Designing a nanobody against an actinomycete DUF6189 family protein

The target, a DUF6189 family protein from Actinomycetes or possibly one domain of it: MEIRELAELTGRVIDRVVPRLEARGSAARYAESIRGANRAGEWQIALESLVGVLADEGIAVTADDHRDLTRLFDHFARSRSADVRSRAELGRSDLDKVVVS

The starting nanobody: EVQLVESGGGLVQPGGSLRLSCAASGYIFSIYRTGWYRQAPGKGREFVAAISRRNTTNYADSVKGRFTISRDNSKNTVYLQMNSLRAEDTAVYYCAAWSFRDGFHWYWGQGTQVTVSS

In silico complex, binder last:
């Protein structure tokens, strides 16, 4: 996945999914941090935070969003950086727990 | 500021068990997710297990069914119960803390050595 495609897909997923956090009082407090990380180009941090909150709060996503998130974490899992791969493992574990509706 | 101190590492035979402890400072569990990472010689740091403030647990595939993460809020301590240990579990084990809001900064302990040897 090229860096421009990574940035675009991350932005689209965040725009579609973060409103679900904002609709939940207990999860709304994380939304600005996730959007801020995305704006700063910290896409892995933004996505790790997003799936962690979704799983922890039991917030469902669409099948399309789950597929897009899977593509993004698969990209990180193929990184040459051991640190990036290790972080992605937790994110994939969280994503496996996210409810699909 | 978060401070983490690990204990409980040591030498154990294959098939044996160890329990690691991570004593944390302050009000860690109301804000931070906590967990365990490990690093074998010549390898990168590898995810092992995590527990959220809501008790959501995550495990690496390599440890599922053998390791259990838990915590005791009254002692501000996170545990890793490691059963059915294998040679490939040999590593330095690090306690970590981070939050969904503070994904830029992670707090790490100094590590505790676990050696599984026959």
């Amino acid at each position: 996945m090229e860096i421009r495609e990574l940035a675009e897909l991350t932005g689209r997923v965040i725009d579609r999914v973060v409103p679900r956090l904002e609709a939940r009082g207990s999860a709304a407090r994380y939304a600005e941090s996730i959007r801020g990380a995305n704006r700063a180009g910290e896409w892995q941090i933004a996505l790790e935070s997003l799936v962690g909150v979704l799983a922890d709060e039991g917030i469902a996503v669409t099948a399309d969003d789950h597929r897009d998130l899977t593509r993004l974490f698969d990209h990180f899992a193929r990184s040459r950086s051991a640190d990036v791969r290790s972080r992605a493992e937790l994110g994939r574990s969280d994503l496996d727990k996210v409810v699909v509706s | 500021e978060v401070q983490l101190v690990e204990s409980g590492g040591g030498l154990v035979q294959p098939g044996g068990s160890l329990r690691l402890s991570c004593a944390a400072s302050g009000y860690i569990f109301s804000i931070y997710r906590t967990g365990w990472y490990r690093q074998a010689p010549g390898k990168g740091r590898e995810f092992v297990a995590a527990i959220s403030r809501r008790n959501t647990t995550n495990y690496a595939d390599s440890v599922k069914g053998r390791f259990t993460i838990s915590r005791d809020n009254s002692k501000n301590t996170v545990y890793l119960q490691m059963n059915s240990l294998r040679a490939e579990d040999t590593a330095v084990y690090y306690c970590a803390a981070w939050s969904f809001r503070d994904g830029f900064h992670w707090y790490w302990g100094q590590g505790t050595q676990v050696t599984v040897s026959s």

Residues are numbered sequentially along each chain, without an antibody numbering scheme. The site was a helical surface of the target, with acidic residues (Glu48, Asp56, Glu57, Asp94), basic ones (Arg29, Arg87, Lys97) and hydrophobic patches around Tyr30, Val53 and Leu90. All structures and binding effects below came from prediction, not from experiment. Each mutant was made from and compared with the reference, the best design up to that point.

1. Changing Phe100 to Asn and Arg101 to Ser in the nanobody's CDR3 was predicted to impair binding. Phe100 had packed against the target's Tyr30, Gly52, Val53 and Asp56, and Arg101 against its Arg29 and Tyr30. The mutant could not be placed reliably, perhaps because small polar side chains covered this patch poorly.

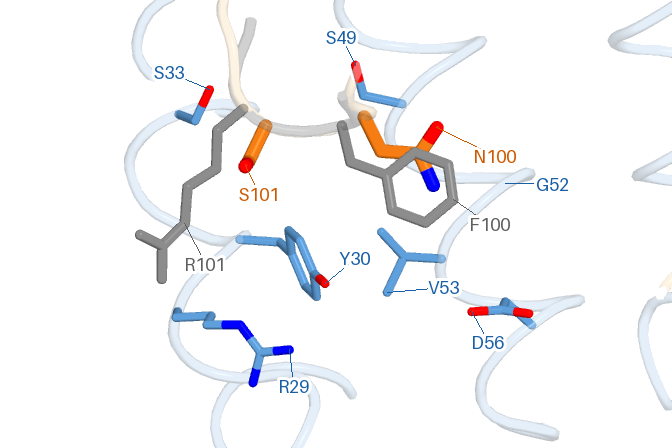
Phe100 to Asn and Arg101 to Ser near target Arg29, Tyr30 and Val53, with old side chains gray, new ones orange and target residues blue. The close-ups each come from a single predicted structure, whose polar contacts are dashed; the description keeps to bonds found in a majority of the models.

2. With Phe100 to Glu and Gly103 to Met, computed binding went down sharply. Gly103 had only grazed the target's Ile45. No dependable binding mode emerged, though a carboxylate would plausibly be unwelcome in the largely nonpolar spot the ring had occupied.

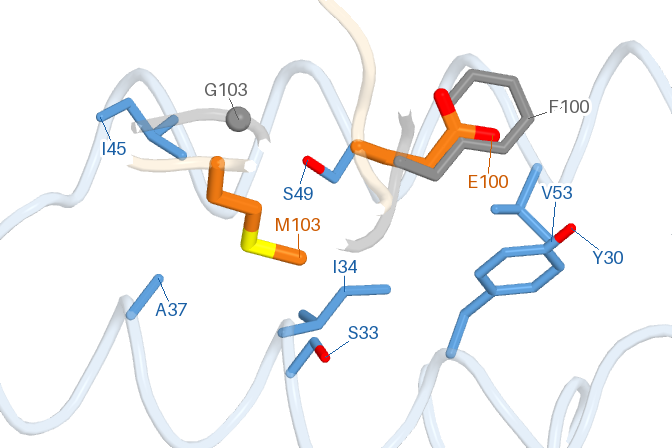
Phe100 to Glu and Gly103 to Met near target Tyr30, Ile45 and Val53.

3. Arg33 to Trp in CDR1, with Arg53 to Asp in CDR2, underperformed badly in silico. The arginines had formed salt bridges with the target's Asp94 and Glu57, respectively. The mutant's position was uncertain; removing positive charge opposite an acidic surface, and adding negative charge, was a likely cause.

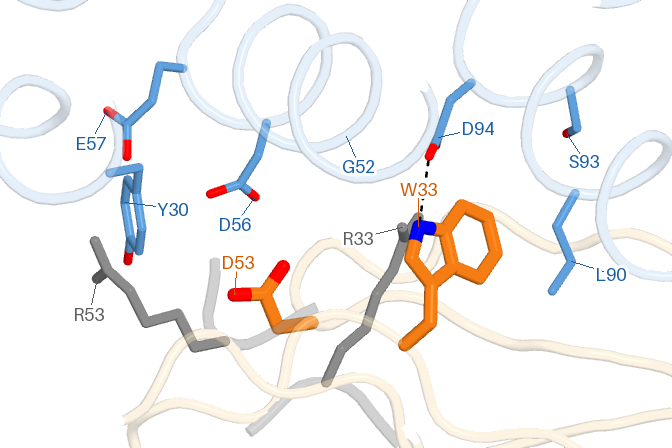
Arg33 to Trp and Arg53 to Asp near target Tyr30, Glu57 and Asp94.

4. Arg54 to Asn with Phe100 to His came out far behind in the prediction, without a trustworthy complex. Arg54 had lain against the target's Asp56 and paired with its Glu57. Losing that charge, making the ring at 100 more polar, or both could have been responsible.

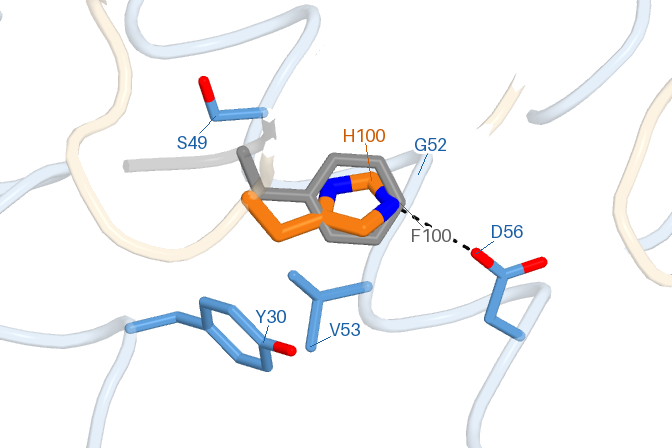
Phe100 to His near target Tyr30, Gly52, Val53 and Asp56.

5. Ser52 to Val and Arg53 to Ser were together predicted to impair binding severely. Ser52 had hydrogen-bonded to the target's Asp56, which valine's side chain cannot do, and serine could not replace Arg53's salt bridge to target Glu57. The model settled on no clear arrangement.

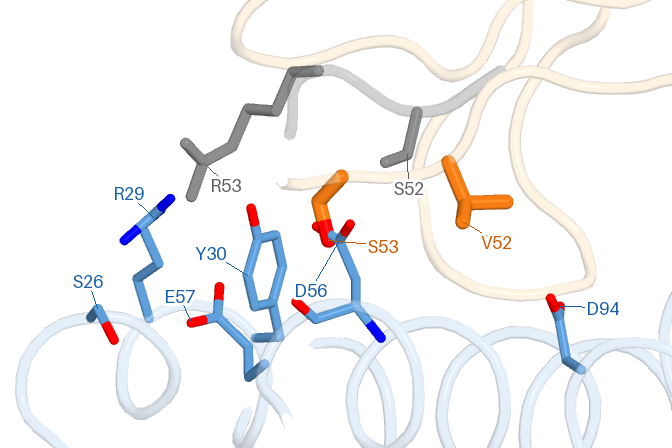
Ser52 to Val and Arg53 to Ser, laid onto the reference's pose, near target Tyr30, Asp56 and Glu57.

6. Computed binding went down with Tyr59 to Ser and Arg101 to His. Position 59 only brushed the target's Ser93 either way. His101 gave up the packing on target Arg29 and Tyr30 for a backbone hydrogen bond to target Ser33, and the nanobody's Ser52 lost its bond to target Asp56. These losses apparently outweighed any relief of repulsion between the arginines.

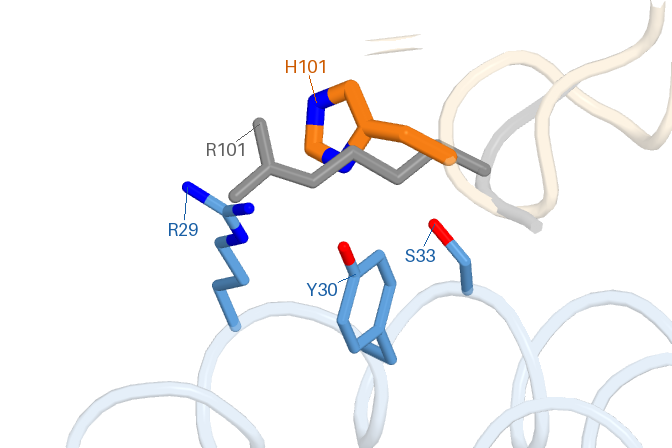
Arg101 to His near target Arg29, Tyr30 and Ser33.

7. Thr56 to Arg in CDR2 outperformed the reference in silico and was carried forward. Threonine had hydrogen-bonded to the target's Asp56 and touched its Lys97, whereas arginine packed on its Ala55. Those contacts hardly explained the gain, although added positive charge may have suited the acidic neighborhood.

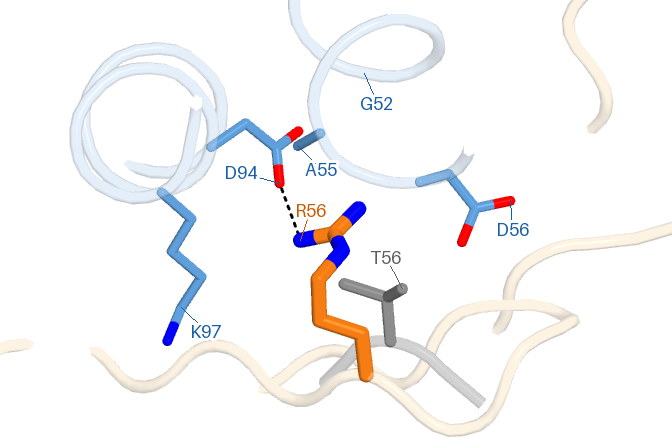
Thr56 to Arg near target Ala55, Asp56, Asp94 and Lys97.

8. Arg33 to Lys with Asn58 to Ser sent computed binding steeply down. Lysine kept the salt bridge to the target's Asp94. Asn58, in CDR2, had packed on target Leu90 and hydrogen-bonded to target Ser93 and Asp94, which the shorter serine scarcely reached. That made position 58 the likelier culprit, though it was not tested alone.

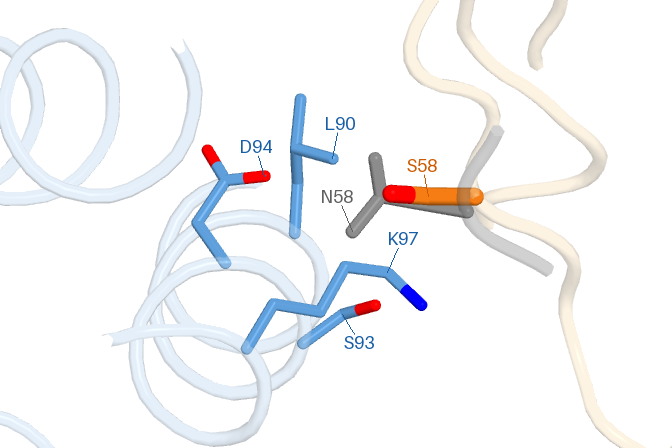
Asn58 to Ser near target Leu90, Ser93 and Asp94.

9. Tyr32 to Phe in CDR1 left computed binding essentially unchanged, and the reference stood. Neither ring made a lasting contact with the target, so the hydroxyl seemed dispensable.

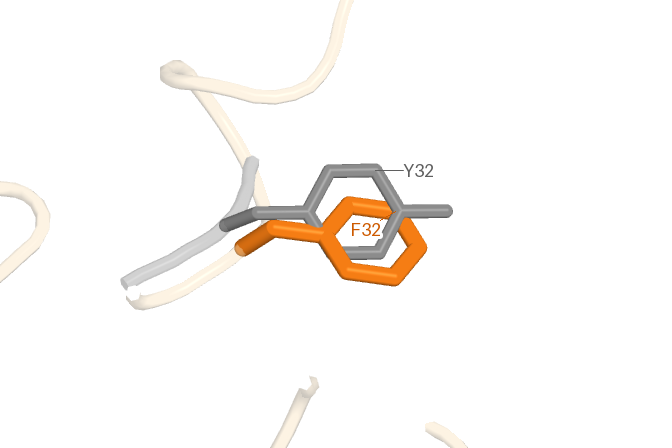
Tyr32 to Phe, with no target residue close enough to be drawn.

10. The mutant combining Ser52 to His and Arg54 to Lys fell far behind in the prediction. Its placement was unreliable. Lysine preserved the charge that had paired with the target's Glu57, so crowding by histidine beside target Asp56 was one possible explanation.

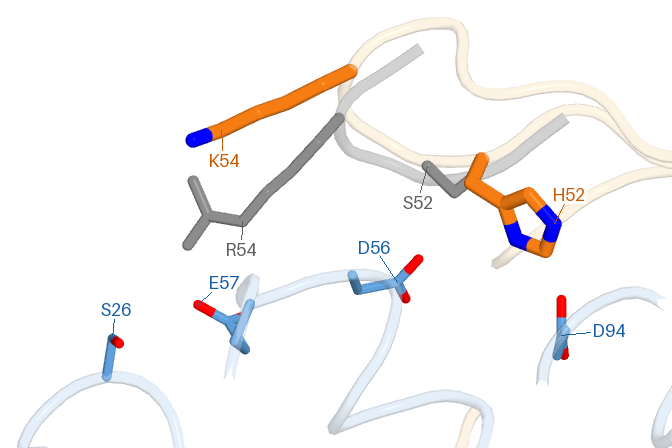
Ser52 to His and Arg54 to Lys near target Asp56 and Glu57.

11. Arg56 to Met with Asn58 to Ala underperformed by a wide margin in silico. Methionine still packed on the target's Ala55 and added contact with its Lys97, but carried no charge. Alanine lost the hydrogen bonds to target Ser93 and Asp94. Nonpolar contact seemed a poor substitute for these polar groups.

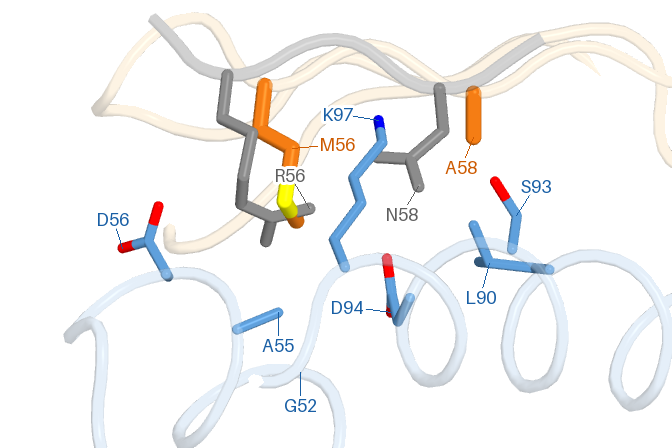
Arg56 to Met and Asn58 to Ala near target Ala55, Ser93, Asp94 and Lys97.

12. Tyr32 to Phe, now with Trp106 to Tyr in CDR3, was predicted to improve binding and became the reference. Neither old residue had held a steady contact. Tyr106 hydrogen-bonded to the target's Glu48 and packed on its Arg87. Phe32 settled against target Tyr30, Gly52, Val53 and Asp56, while the nanobody's Phe100 left Gly52 and Val53. Since Phe32 alone had been neutral, Tyr106 probably drove the gain, possibly in concert with it.

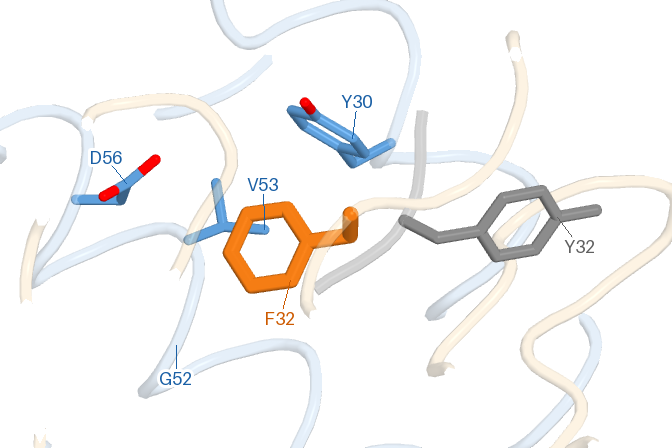
Tyr32 to Phe, with the old binder laid onto the new pose, near target Tyr30, Gly52, Val53 and Asp56.

13. Trp98 to Leu and His105 to Ser, both in CDR3, sent computed binding sharply up and were kept. Trp98 had packed on the target's Leu90; leucine merely skimmed its Ser49, and position 105 had no stable contact before or after. Elsewhere, the nanobody's Arg33 gained a salt bridge to target Glu48, and its Arg56 gained one to target Asp94 while moving a hydrogen bond from the backbone of target Ala55 to that of Gly52. The smaller side chains may have let these arginines seat better, but neither change could be credited separately.

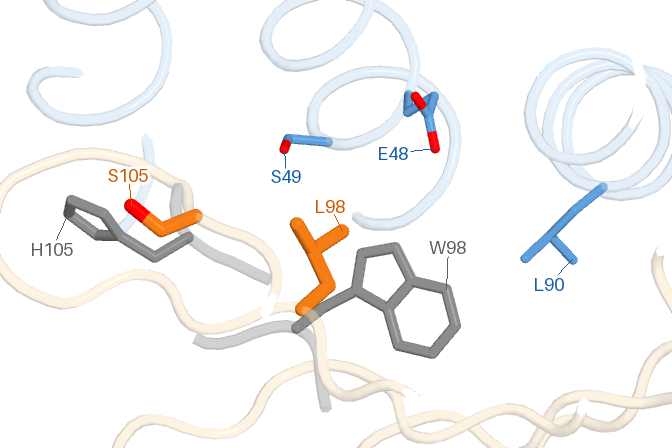
Trp98 to Leu and His105 to Ser near target Glu48, Ser49 and Leu90.

14. Tyr106 to Asp was predicted to impair binding greatly, and no credible complex formed in the model. Tyrosine had packed against the target's Ile45, Glu48 and Arg87 and hydrogen-bonded to Glu48. Aspartate presumably lost that packing and brought a negative charge toward the glutamate.

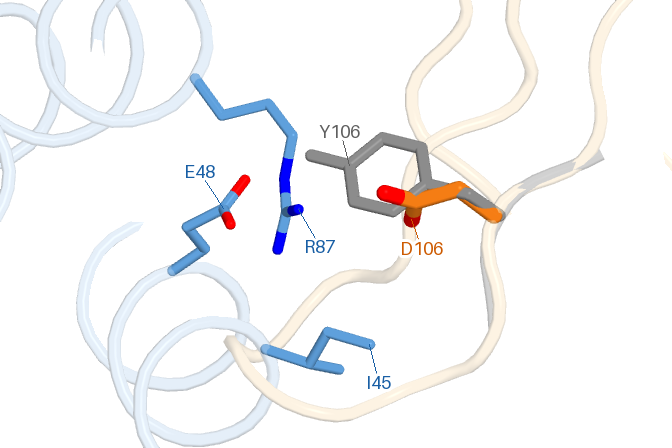
Tyr106 to Asp, laid onto the reference's pose, near target Ile45, Glu48 and Arg87.

15. Ser52 to Arg came out far behind in the prediction. It replaced serine's hydrogen bond with salt bridges to the target's Asp56 and Asp94. However, the nanobody's Arg56 lost its hold on target Gly52 and Ala55, and its Phe32 left target Asp56. The bulky side chain apparently disturbed its neighbors more than the new charge pairs repaid.

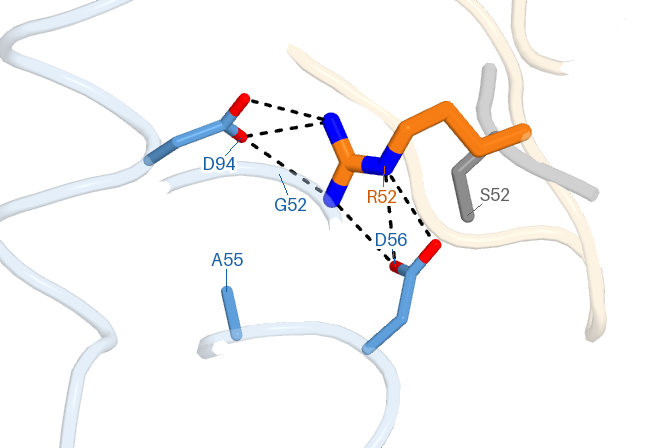
Ser52 to Arg near target Gly52, Ala55, Asp56 and Asp94.

16. With Ser52 to Thr and Gly103 to Leu, computed binding held about level, and neither change was kept. Threonine preserved the hydrogen bond to the target's Asp56, consistent with a preference for a small hydroxyl side chain. Leu103 packed on target Gly36 and Ala37, where glycine had made little contact, without net benefit.

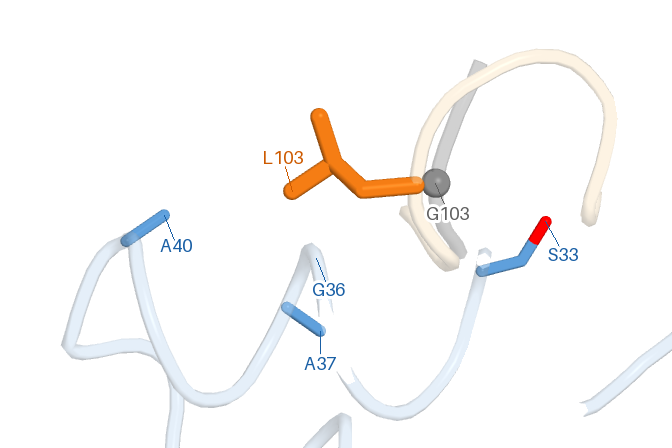
Gly103 to Leu near target Ser33, Gly36 and Ala37.

17. Asn58 to His with Gly103 to Pro roughly tied the reference in silico and did not replace it. Histidine retained the packing on the target's Leu90 and the hydrogen bonds to its Ser93 and Asp94, which probably explained the tolerance. Pro103 rested on target Gly36 and Ala37.

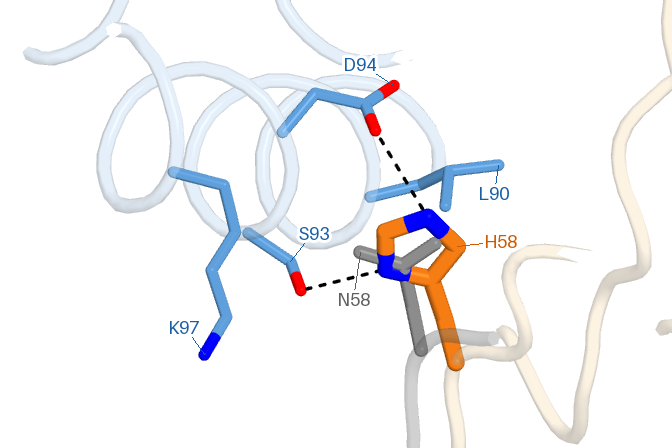
Asn58 to His near target Leu90, Ser93 and Asp94.

18. Thr57 to Ile with Asn58 to Tyr underperformed heavily in silico. Position 57 lost its backbone hydrogen bond to the target's Lys97. Tyr58 still bonded to target Asp94 but no longer to Ser93, and the nanobody's Tyr37, Phe47 and Ala50 lost packing on target Ser86, Glu89 and Leu90, respectively. The larger residues may have pried this side of the interface open.

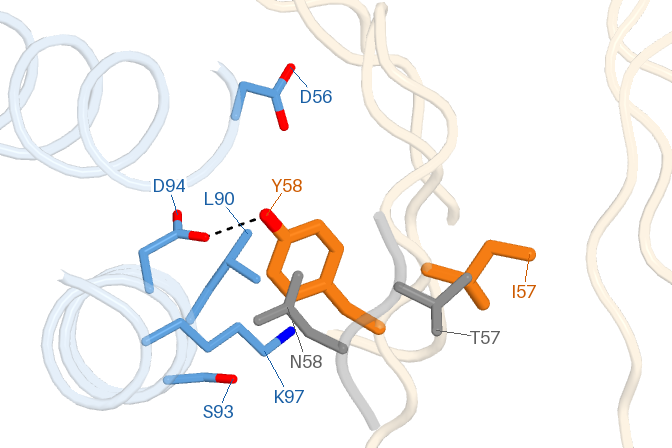
Thr57 to Ile and Asn58 to Tyr near target Leu90, Ser93, Asp94 and Lys97.

The best design overall was mutant 13, carrying Tyr32 to Phe, Thr56 to Arg, Trp98 to Leu, His105 to Ser and Trp106 to Tyr. It came out far ahead of the start in the prediction, with a confidently modelled interface.

Its sequence: EVQLVESGGGLVQPGGSLRLSCAASGYIFSIFRTGWYRQAPGKGREFVAAISRRNRTNYADSVKGRFTISRDNSKNTVYLQMNSLRAEDTAVYYCAALSFRDGFSYYWGQGTQVTVSS

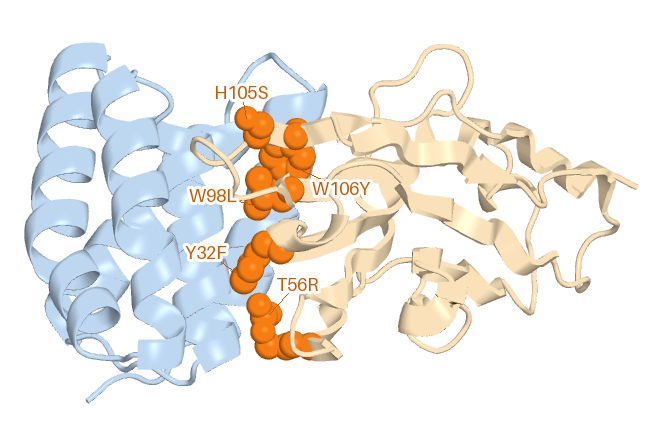
The final complex, with the target pale blue, the nanobody pale orange and side chains that differ from the start as orange spheres.

The predictions favored a binder that met the target's acidic residues with well-placed arginines: Arg33 for Glu48 and Asp94, Arg54 for Glu57, and Arg56 for Asp56 and Asp94. They favored the binder's Phe32, Phe100 and Phe104 around target Tyr30, Tyr106 against target Ile45, Glu48 and Arg87, and framework Phe47 over target Leu90. Binder position 52 appeared to need a small hydroxyl, Ser or Thr, and position 58 a side chain bonding to both target Ser93 and Asp94, Asn or His. The smaller pair Leu98 and Ser105 was preferred, while extra packing at 103 brought no evident gain.

The clearest things to avoid, because each was tested alone, were Arg at binder position 52 and Asp at 106. Paired changes also argued against polar residues at 100, replacing the arginines at 33, 53, 54, 56 or 101, and putting Ser, Ala or Tyr at 58.